User: The target is signal recognition particle 19 kDa protein, from unclassified Candidatus Bathyarchaeota.

Target sequence: MKRINGLVIWPAYIDSNKSRSQGRRIPRKLAVKAPKLDEIAKAAKELGFTPKIYPEKAYPRAPYEKSGVVIVTGKIKKTDFIKKLAAKILEARQARERFK

Starting nanobody: QVQLVESGGGLVQAGGSLRLSCAASGNSIFIINAGWYRQTPGSQRELVATIGNSDFGSAGNTNYVDSVKGRFTISGDNAKNTVYLQMSSLKPEDTAVYYCNLFAALLDADVRGNYWGQGTQVTVSS

Predicted structure:
């Protein structure tokens, strides 16, 4: 497999339905409900990064859920990046709300 | 703490142009969406234009009130934490105090909030 200089982004990292022990890595009030892999990938692309989706991977803390994972190539501070992903997903969801 | 600095207003002749800027200062600020509003004395503040973060450098989730469509352009620059309103073909009825509003995340403080500028006067004379 290719060497990847990048970040492994599990949906649990930014999921407001998850506790920190379940894998959430940002404050719940900055997180989004049930983030989808395509939302994470689109947000990463809009932030200028290259995402790859692995839909069958299981998060180690919740192996039965098989949430999938997004791997992002690039150099960025992981903490800031996952907060920006959540904000981009929120913005995209709010834009859809405004057009209903 | 977030400070918004609005600039670019002033006096201009009808048909002229102005570019308003709204710069957010603060560490680790990330603008989620933004808008420009305007107000004349005795009236409620009205929406002029809105933009989502995904559209700062390209077309997308922008909206304009009908009276400015085709004349005003909202844009943003994530690197500078700045939102712009390019105003062209200005008319006397565009005279107002213009306010920016930013819905933003403060990444270090782990909060989101709405932030308003102090306003900048735009006066269009005939």
């Amino acid at each position: 497999m290719k060497r990847i200089n990048g970040l492994v982004i599990w949906p649990a990292y930014i999921d407001s339905n998850k506790s920190r022990s379940q894998g959430r890595r940002i404050p719940r009030k900055l997180a989004v409900k049930a983030p989808k892999l395509d939302e994470i990938a689109k947000a990463a692309k809009e932030l200028g990064f290259t995402p790859k989706i692995y839909p069958e991977k299981a998060y180690p803390r919740a192996p039965y859920e098989k949430s999938g994972v997004v791997i992002v190539t690039g150099k960025i501070k992981k903490t800031d990046f996952i907060k920006k992903l959540a904000a981009k997903i929120l913005e995209a969801r709010q834009a859809r709300e405004r057009f209903k | 703490q977030v400070q918004l600095v609005e600039s670019g207003g002033g006096l201009v002749q009808a048909g002229g142009s102005l570019r308003l800027s709204c710069a957010a200062s603060g560490n680790s600020i990330f603008i989620i969406n933004a808008g420009w509003y305007r107000q004349t004395p005795g009236s409620q503040r009205e929406l002029v234009a809105t933009i989502g973060n995904s559209d700062f450098g390209s077309a997308g989730n922008t909206n304009y009130v009908d009276s400015v469509k085709g004349r005003f352009t909202i844009s943003g620059d994530n690197a500078k934490n700045t939102v712009y309103l390019q105003m062209s073909s200005l008319k006397p009825e565009d005279t107002a105090v213009y306010y920016c509003n930013l819905f933003a995340a403060l990444l270090d403080a782990d909060v989101r909030g709405n932030y308003w500028g102090q306003g900048t006067q735009v006066t269009v004379s005939s």

Advisor: All structures and binding effects here, however plausible, are computed rather than measured.

User: Numbering each chain sequentially, what does Asn53→Val do in the binder's CDR2?

Advisor: Predicted binding is reduced. Asn53 hydrogen-bonds to target Lys88, which valine's side chain cannot do, and the variant has no reliable pose. The starting design remains the reference.

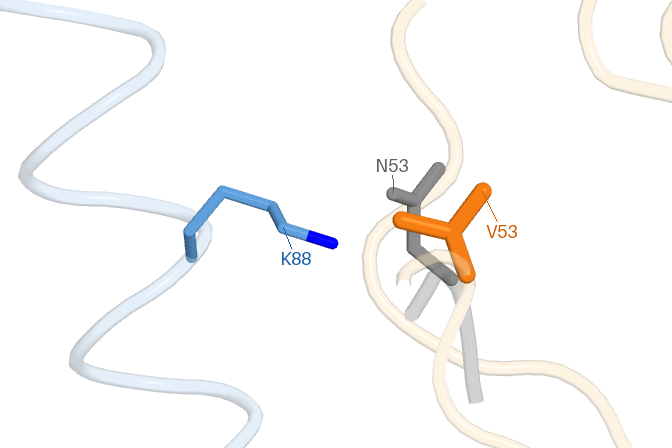
Binder Asn53→Val beside target Lys88, with the old side chain gray, the new one orange and target residues blue. Throughout, dashed lines are the polar contacts of just the one model drawn; the text follows the consensus of the predictions, so the two can differ.

User: And next door, Ser54→Glu?

Advisor: This is predicted to be deleterious. Ser54 hydrogen-bonds to target Glu91. Glutamate may bring like charges together here, but no dependable pose emerges to show it.

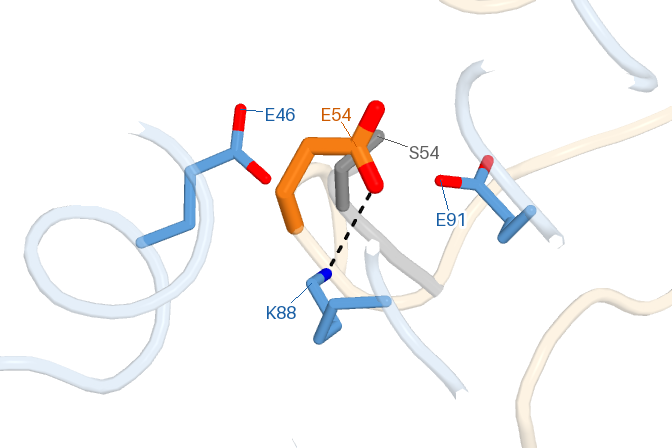
Binder Ser54→Glu with target Glu46, Lys88 and Glu91.

User: What about Thr50→Val/Asp110→Glu?

Advisor: Predicted affinity is higher, and the pair becomes the reference. In CDR2, Thr50 has no consistent contact, whereas Val50 lies against target Arg98 and Phe99. In CDR3, Glu110 keeps aspartate's salt bridge to target Lys83 and its contacts with Pro27 and Leu30, while the longer chain also packs against Lys83. Either mutation could be responsible.

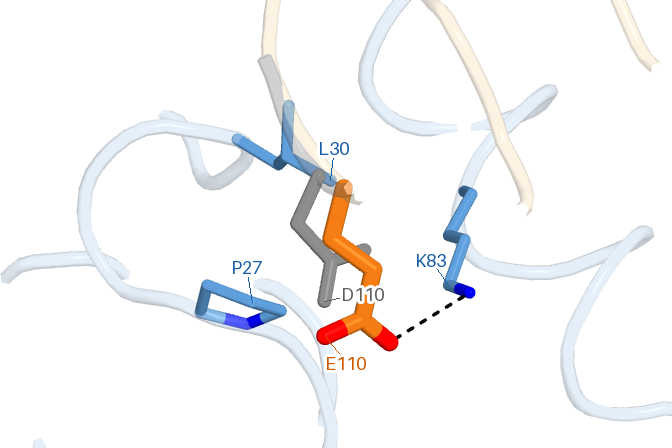
Binder Asp110→Glu with target Pro27, Leu30 and Lys83.

User: How does Gly52→Glu fare in CDR2?

Advisor: Predicted binding is sharply reduced. Gly52 only grazes target Glu91, and the variant has no trustworthy pose. A side chain may crowd this spot, and an acidic one could also repel Glu91.

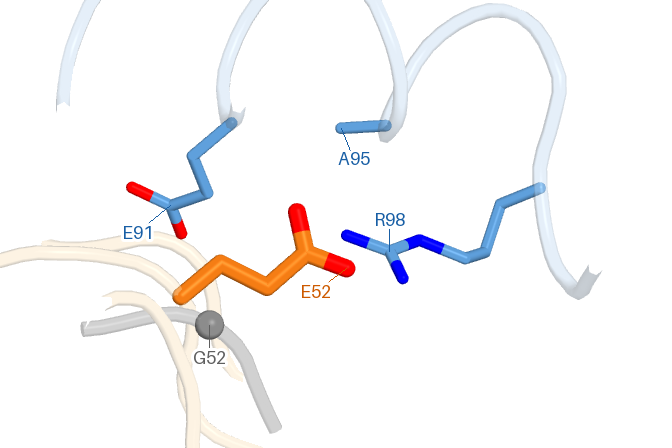
Binder Gly52→Glu with target Glu91, Ala95 and Arg98.

User: Ser54→Ile/Arg112→Val?

Advisor: The pair is predicted to be strongly deleterious, with no clear docking. Ser54 donates a hydrogen bond to target Glu91, while Arg112 in CDR3 bonds to the backbone of target Leu30 and rests against Leu30 and Leu90. Neither replacement side chain can form such bonds, though their effects cannot be separated.

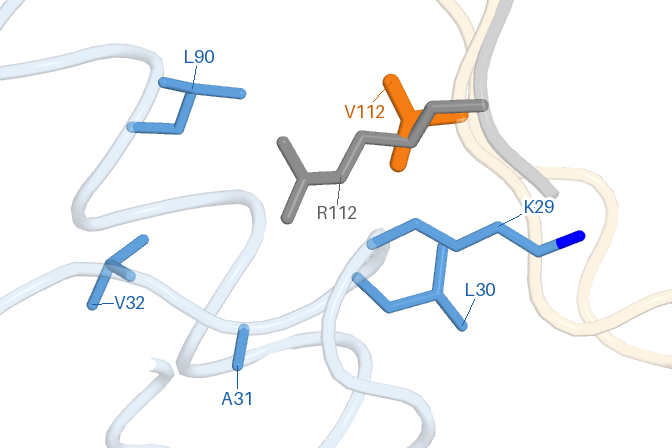
Binder Arg112→Val, laid onto the earlier pose, with target Lys29, Leu30 and Leu90.

User: What happens with Phe103→Arg in CDR3?

Advisor: Predicted affinity is lower. Phe103 sits against target Leu90, and the arginine variant cannot be placed with confidence. In this background, losing that hydrophobic contact may cost more than the charge offers.

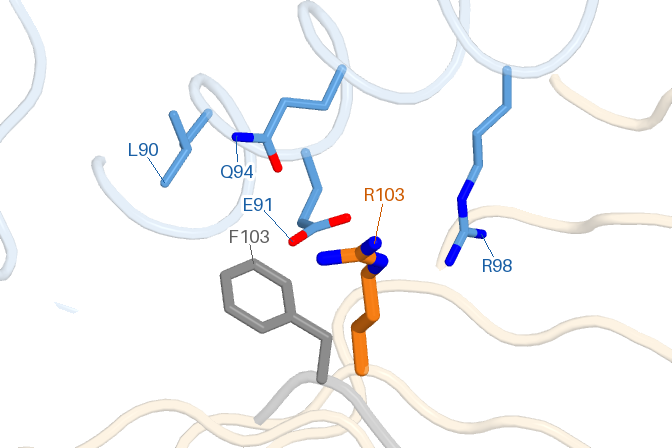
Binder Phe103→Arg with target Leu90, Glu91, Gln94 and Arg98.

User: And Ser54→Tyr/Arg112→Gly?

Advisor: Predicted binding is greatly reduced, and the pose is uncertain. Glycine removes the side chain that reaches target Leu30 and Leu90, while tyrosine puts a bulky ring where serine bonds to Glu91. Either could account for the loss.

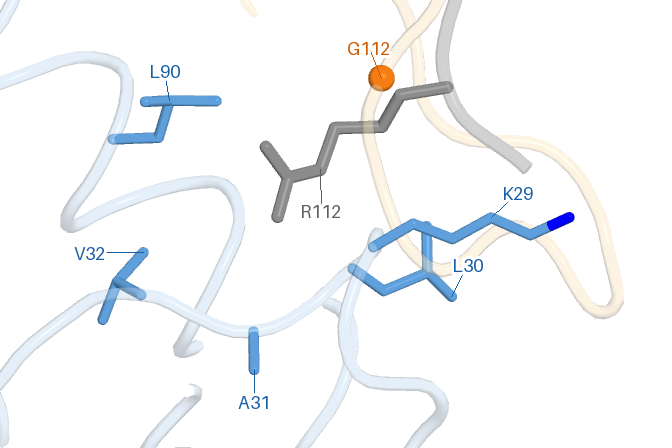
Binder Arg112→Gly, laid onto the earlier pose, with target Lys29, Leu30 and Leu90.

User: What does Phe30→Asn/Leu107→Phe do?

Advisor: Predicted affinity is much lower, without a reliable pose. Phe30 in CDR1 covers target Leu47, Lys84, Ala87 and Lys88, a surface that small, polar asparagine probably fills poorly. Leu107 in CDR3 nestles against target Lys83 and Lys84, with a backbone hydrogen bond to Lys83 that a rigid ring might disturb.

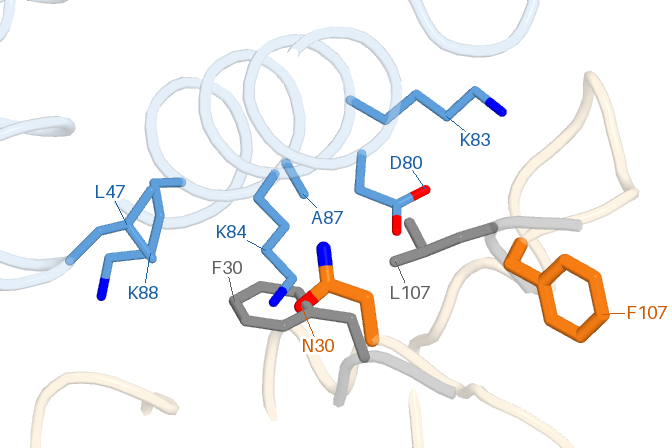
Binder Phe30→Asn/Leu107→Phe, laid onto the earlier pose, with target Leu47, Lys83, Lys84, Ala87 and Lys88.

User: Ile32→Asn/Gly52→Tyr?

Advisor: This is predicted to be highly deleterious, and no convincing complex forms. Ile32 in CDR1 packs against target Ala87 and Glu91, where asparagine offers less nonpolar surface. Tyrosine is the second larger residue to fare poorly in place of Gly52, which fits crowding, although the accompanying mutation clouds that inference.

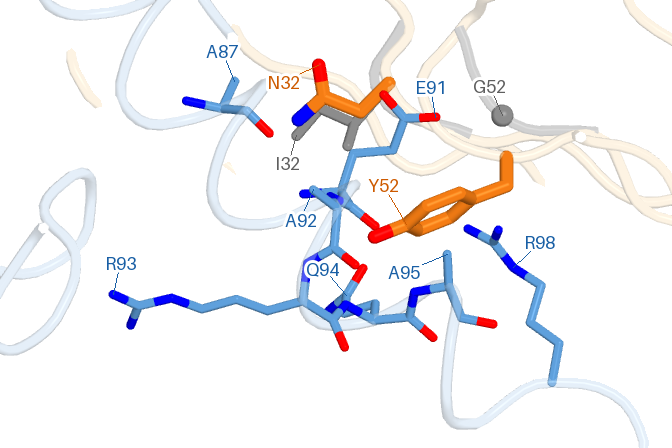
Binder Ile32→Asn/Gly52→Tyr, laid onto the earlier pose, with target Ala87, Glu91, Ala95 and Arg98.

User: What about Ile32→Leu/Arg112→Thr?

Advisor: Predicted binding is again much reduced, with no dependable pose. Leucine stays hydrophobic but changes the branching against target Ala87 and Glu91. Threonine is probably too short to copy arginine's bond to the target's Leu30 backbone. The round cannot say which matters more.

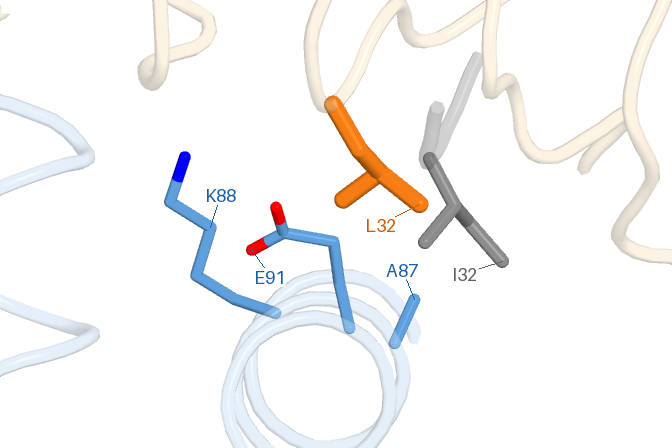
Binder Ile32→Leu with target Ala87, Lys88 and Glu91.

User: And Ile32→Val/Ser54→Glu?

Advisor: Together they are predicted to be beneficial, giving a new reference. Val32 keeps the contacts with target Ala87 and Glu91 and adds Lys88. Glu54 trades serine's bond to Glu91 for a salt bridge with Lys88, despite lying against the like-charged target Glu46. Binder Asn33 now hydrogen-bonds to Glu91, both it and Phe103 pack against that residue, and Phe30 loses touch with Ala87.

Ser54→Glu alone was predicted to be deleterious, so its effect seems to depend on context. The smaller Val32, or the Val50 and Glu110 acquired since, may let it settle differently.

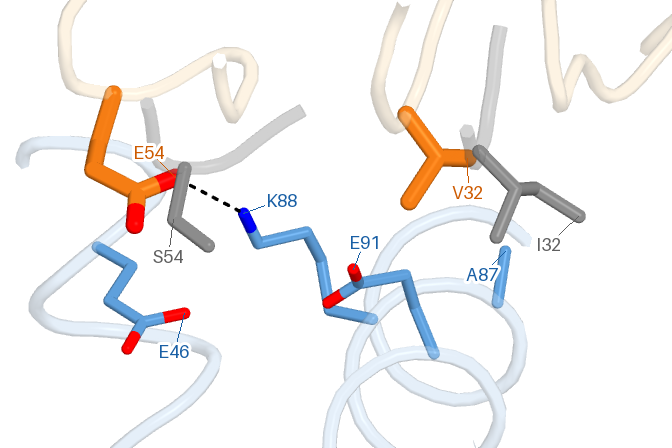
Binder Ile32→Val/Ser54→Glu with target Glu46, Ala87, Lys88 and Glu91.

User: What does Leu107→Ile do?

Advisor: Predicted affinity is far lower, and the pose becomes uncertain. Leu107 now fits against target Asp80, Lys83 and Lys84, still bonding to Lys83 through the backbone. Isoleucine is the same size but branches nearer the main chain, so shape probably matters here.

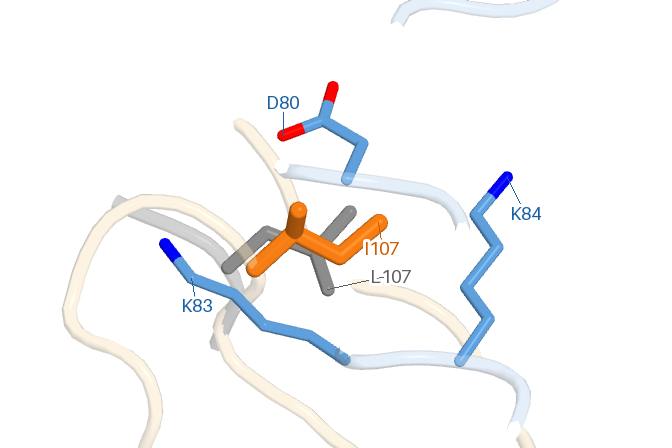
Binder Leu107→Ile, laid onto the earlier pose, with target Asp80, Lys83 and Lys84.

User: Asn53→Arg/Arg112→Lys?

Advisor: The combination is predicted to be strongly deleterious and yields no clear pose. Asn53 now only brushes target Lys88, which arginine could repel. Arg112 bonds to the backbone of target Lys29 and Leu30 and contacts Leu30, Ala87 and Leu90. Lysine keeps the charge but lacks the flat guanidinium group that can bridge several acceptors. Either change may be the cause.

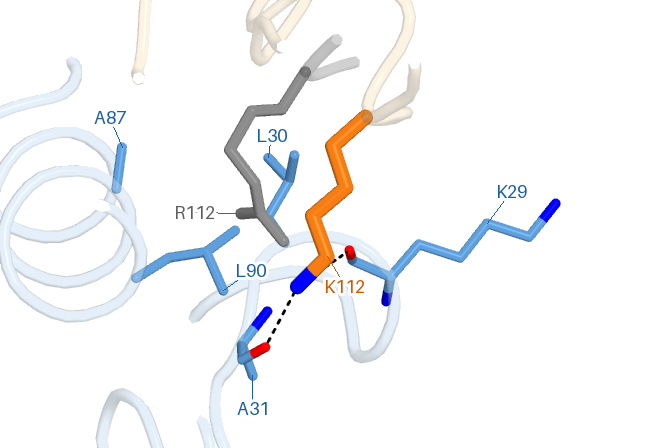
Binder Arg112→Lys with target Lys29, Leu30, Ala87 and Leu90.

User: What about Phe30→Asn on its own?

Advisor: Predicted binding is severely reduced, with no trustworthy pose. This isolates position 30, whose ring lies against target Leu47, Lys84 and Lys88. The leucine and the nonpolar stems of the lysines apparently need a broad hydrophobic partner.

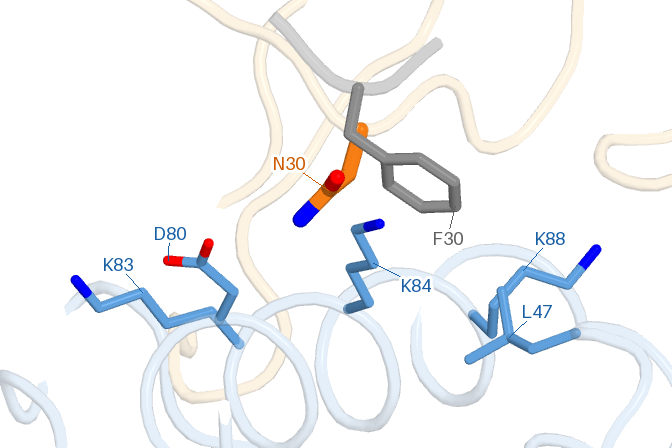
Binder Phe30→Asn, laid onto the earlier pose, with target Leu47, Lys84 and Lys88.

User: And Phe103→Arg on the current reference?

Advisor: This time predicted binding is improved, and the mutation is carried forward. Phe103 merely packs against target Glu91, whereas Arg103 forms a salt bridge with it, although it also touches the like-charged target Arg98. Binder Phe30 regains Ala87, and Arg112 loses its bond to the Leu30 backbone.

The two backgrounds differ only by Ile32→Val/Ser54→Glu. That pair shifted Phe103 from Leu90 to Glu91, plausibly placing position 103 where a positive charge is useful.

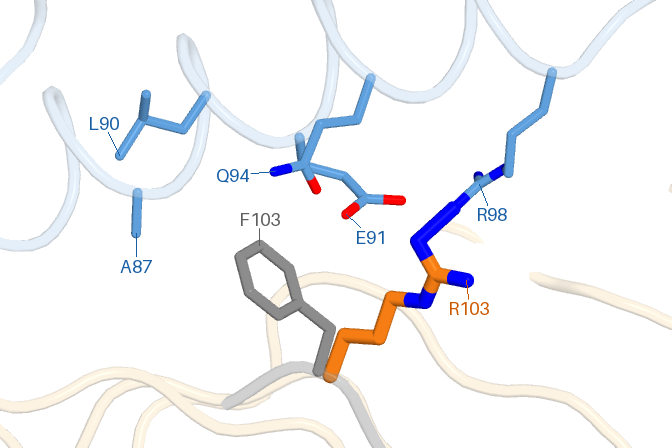
Binder Phe103→Arg with target Leu90, Glu91, Gln94 and Arg98.

User: How about Ala105→Val in CDR3?

Advisor: It is predicted to be beneficial and joins the reference. Both residues make only glancing contact with target Ala87, and binder Phe30 loses its contact there, so the contacts do not explain the gain.

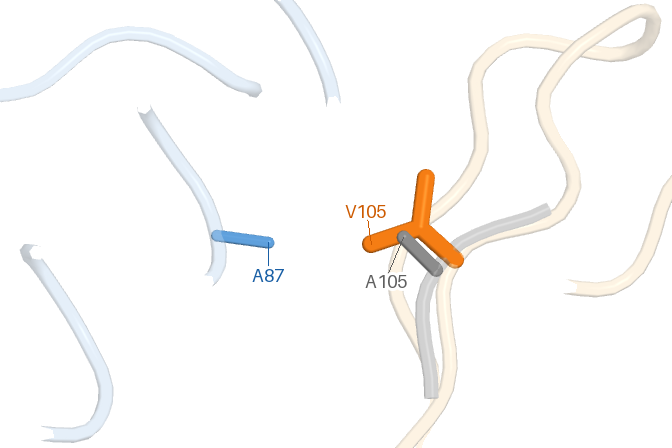
Binder Ala105→Val with target Ala87.

User: Val32→Ile/Glu110→Asp?

Advisor: Predicted affinity is lower with these two reversions. Ile32 loses the contact with target Lys88, and binder Asn33 stops packing against Glu91. Asp110 keeps the salt bridge to target Lys83 and adds a backbone hydrogen bond to Lys29, but no longer packs against Lys83. The lost packing may explain the drop, though neither mutation is isolated.

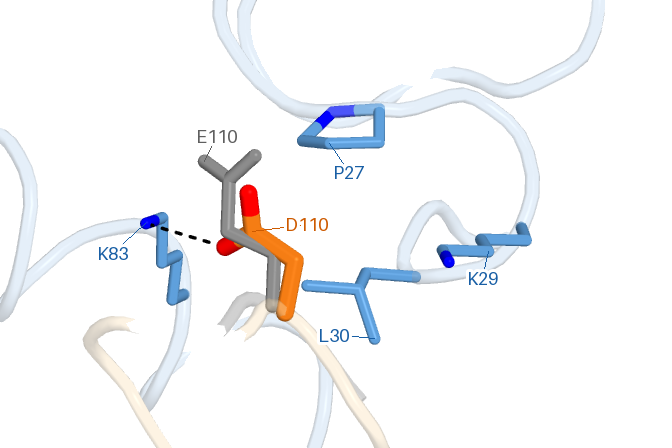
Binder Glu110→Asp with target Pro27, Lys29, Leu30 and Lys83.

User: What does Phe30→Val do?

Advisor: Predicted binding is greatly reduced. The nanobody adopts a different pose, with Val30 against target Tyr54 and Ile71 instead of Leu47, Lys84 and Lys88. Hydrophobicity alone seems insufficient, and the ring's size probably helps hold the original arrangement.

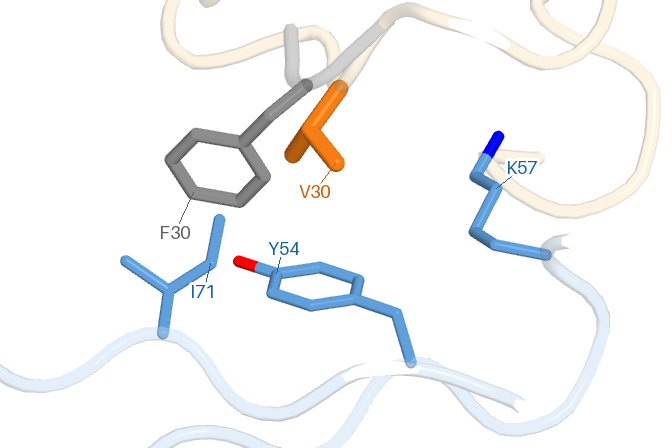
Binder Phe30→Val, with the old binder laid onto the new pose, beside target Tyr54, Lys57 and Ile71.

User: And Glu110→Trp?

Advisor: This is predicted to be highly deleterious, leaving no reliable pose. Glu110 fits against target Pro27, Leu30 and Lys83 and forms a salt bridge with the lysine. Tryptophan gives up that charge pairing and may be too bulky.

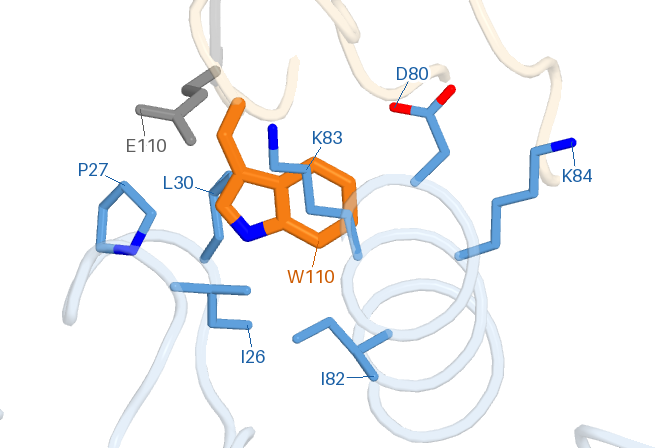
Binder Glu110→Trp, laid onto the earlier pose, with target Pro27, Leu30 and Lys83.

User: Which design is best overall?

Advisor: The one carrying Ile32→Val/Thr50→Val/Ser54→Glu/Phe103→Arg/Ala105→Val/Asp110→Glu. Its predicted binding is much improved over the start, and its modelled interface is moderately confident.

Final sequence: QVQLVESGGGLVQAGGSLRLSCAASGNSIFIVNAGWYRQTPGSQRELVAVIGNEDFGSAGNTNYVDSVKGRFTISGDNAKNTVYLQMSSLKPEDTAVYYCNLRAVLLDAEVRGNYWGQGTQVTVSS

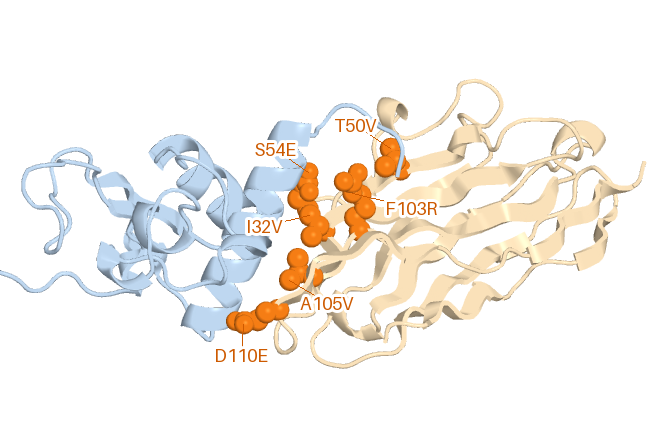
The final complex, with the target pale blue, the binder pale orange and side chains that differ from the start as orange spheres.

User: What does this target want from a binder?

Advisor: The predictions favor close packing and matched charges along the target helix from Asp80 to Glu91, extending to Leu47 on one side and Pro27, Lys29 and Leu30 on the other.

For packing, they favor a large aromatic residue at binder position 30 against target Leu47, Lys84 and Lys88, and leucine at 107 against Asp80, Lys83 and Lys84. Valine suits position 32 beside target Ala87, Lys88 and Glu91, at least together with Glu54. Val105 helps for reasons that remain unclear, while Val50 is never tested alone and has no steady contact in the final complex.

For polar contacts, they favor binder Glu110 facing target Lys83, Glu54 facing Lys88, and Arg103 and Asn33 facing Glu91. Glu54 and Arg103 depend on their surroundings, so they are best kept with Val32. Arg112, which bonds to the target's Lys29 backbone and packs against Leu30 and Leu90, also looks worth keeping, although every replacement comes with a second mutation.

The predictions argue against shrinking binder Phe30, reshaping Leu107, putting large side chains at 52, replacing Asn53 with valine, or trading the acid at 110 for a bulky aromatic.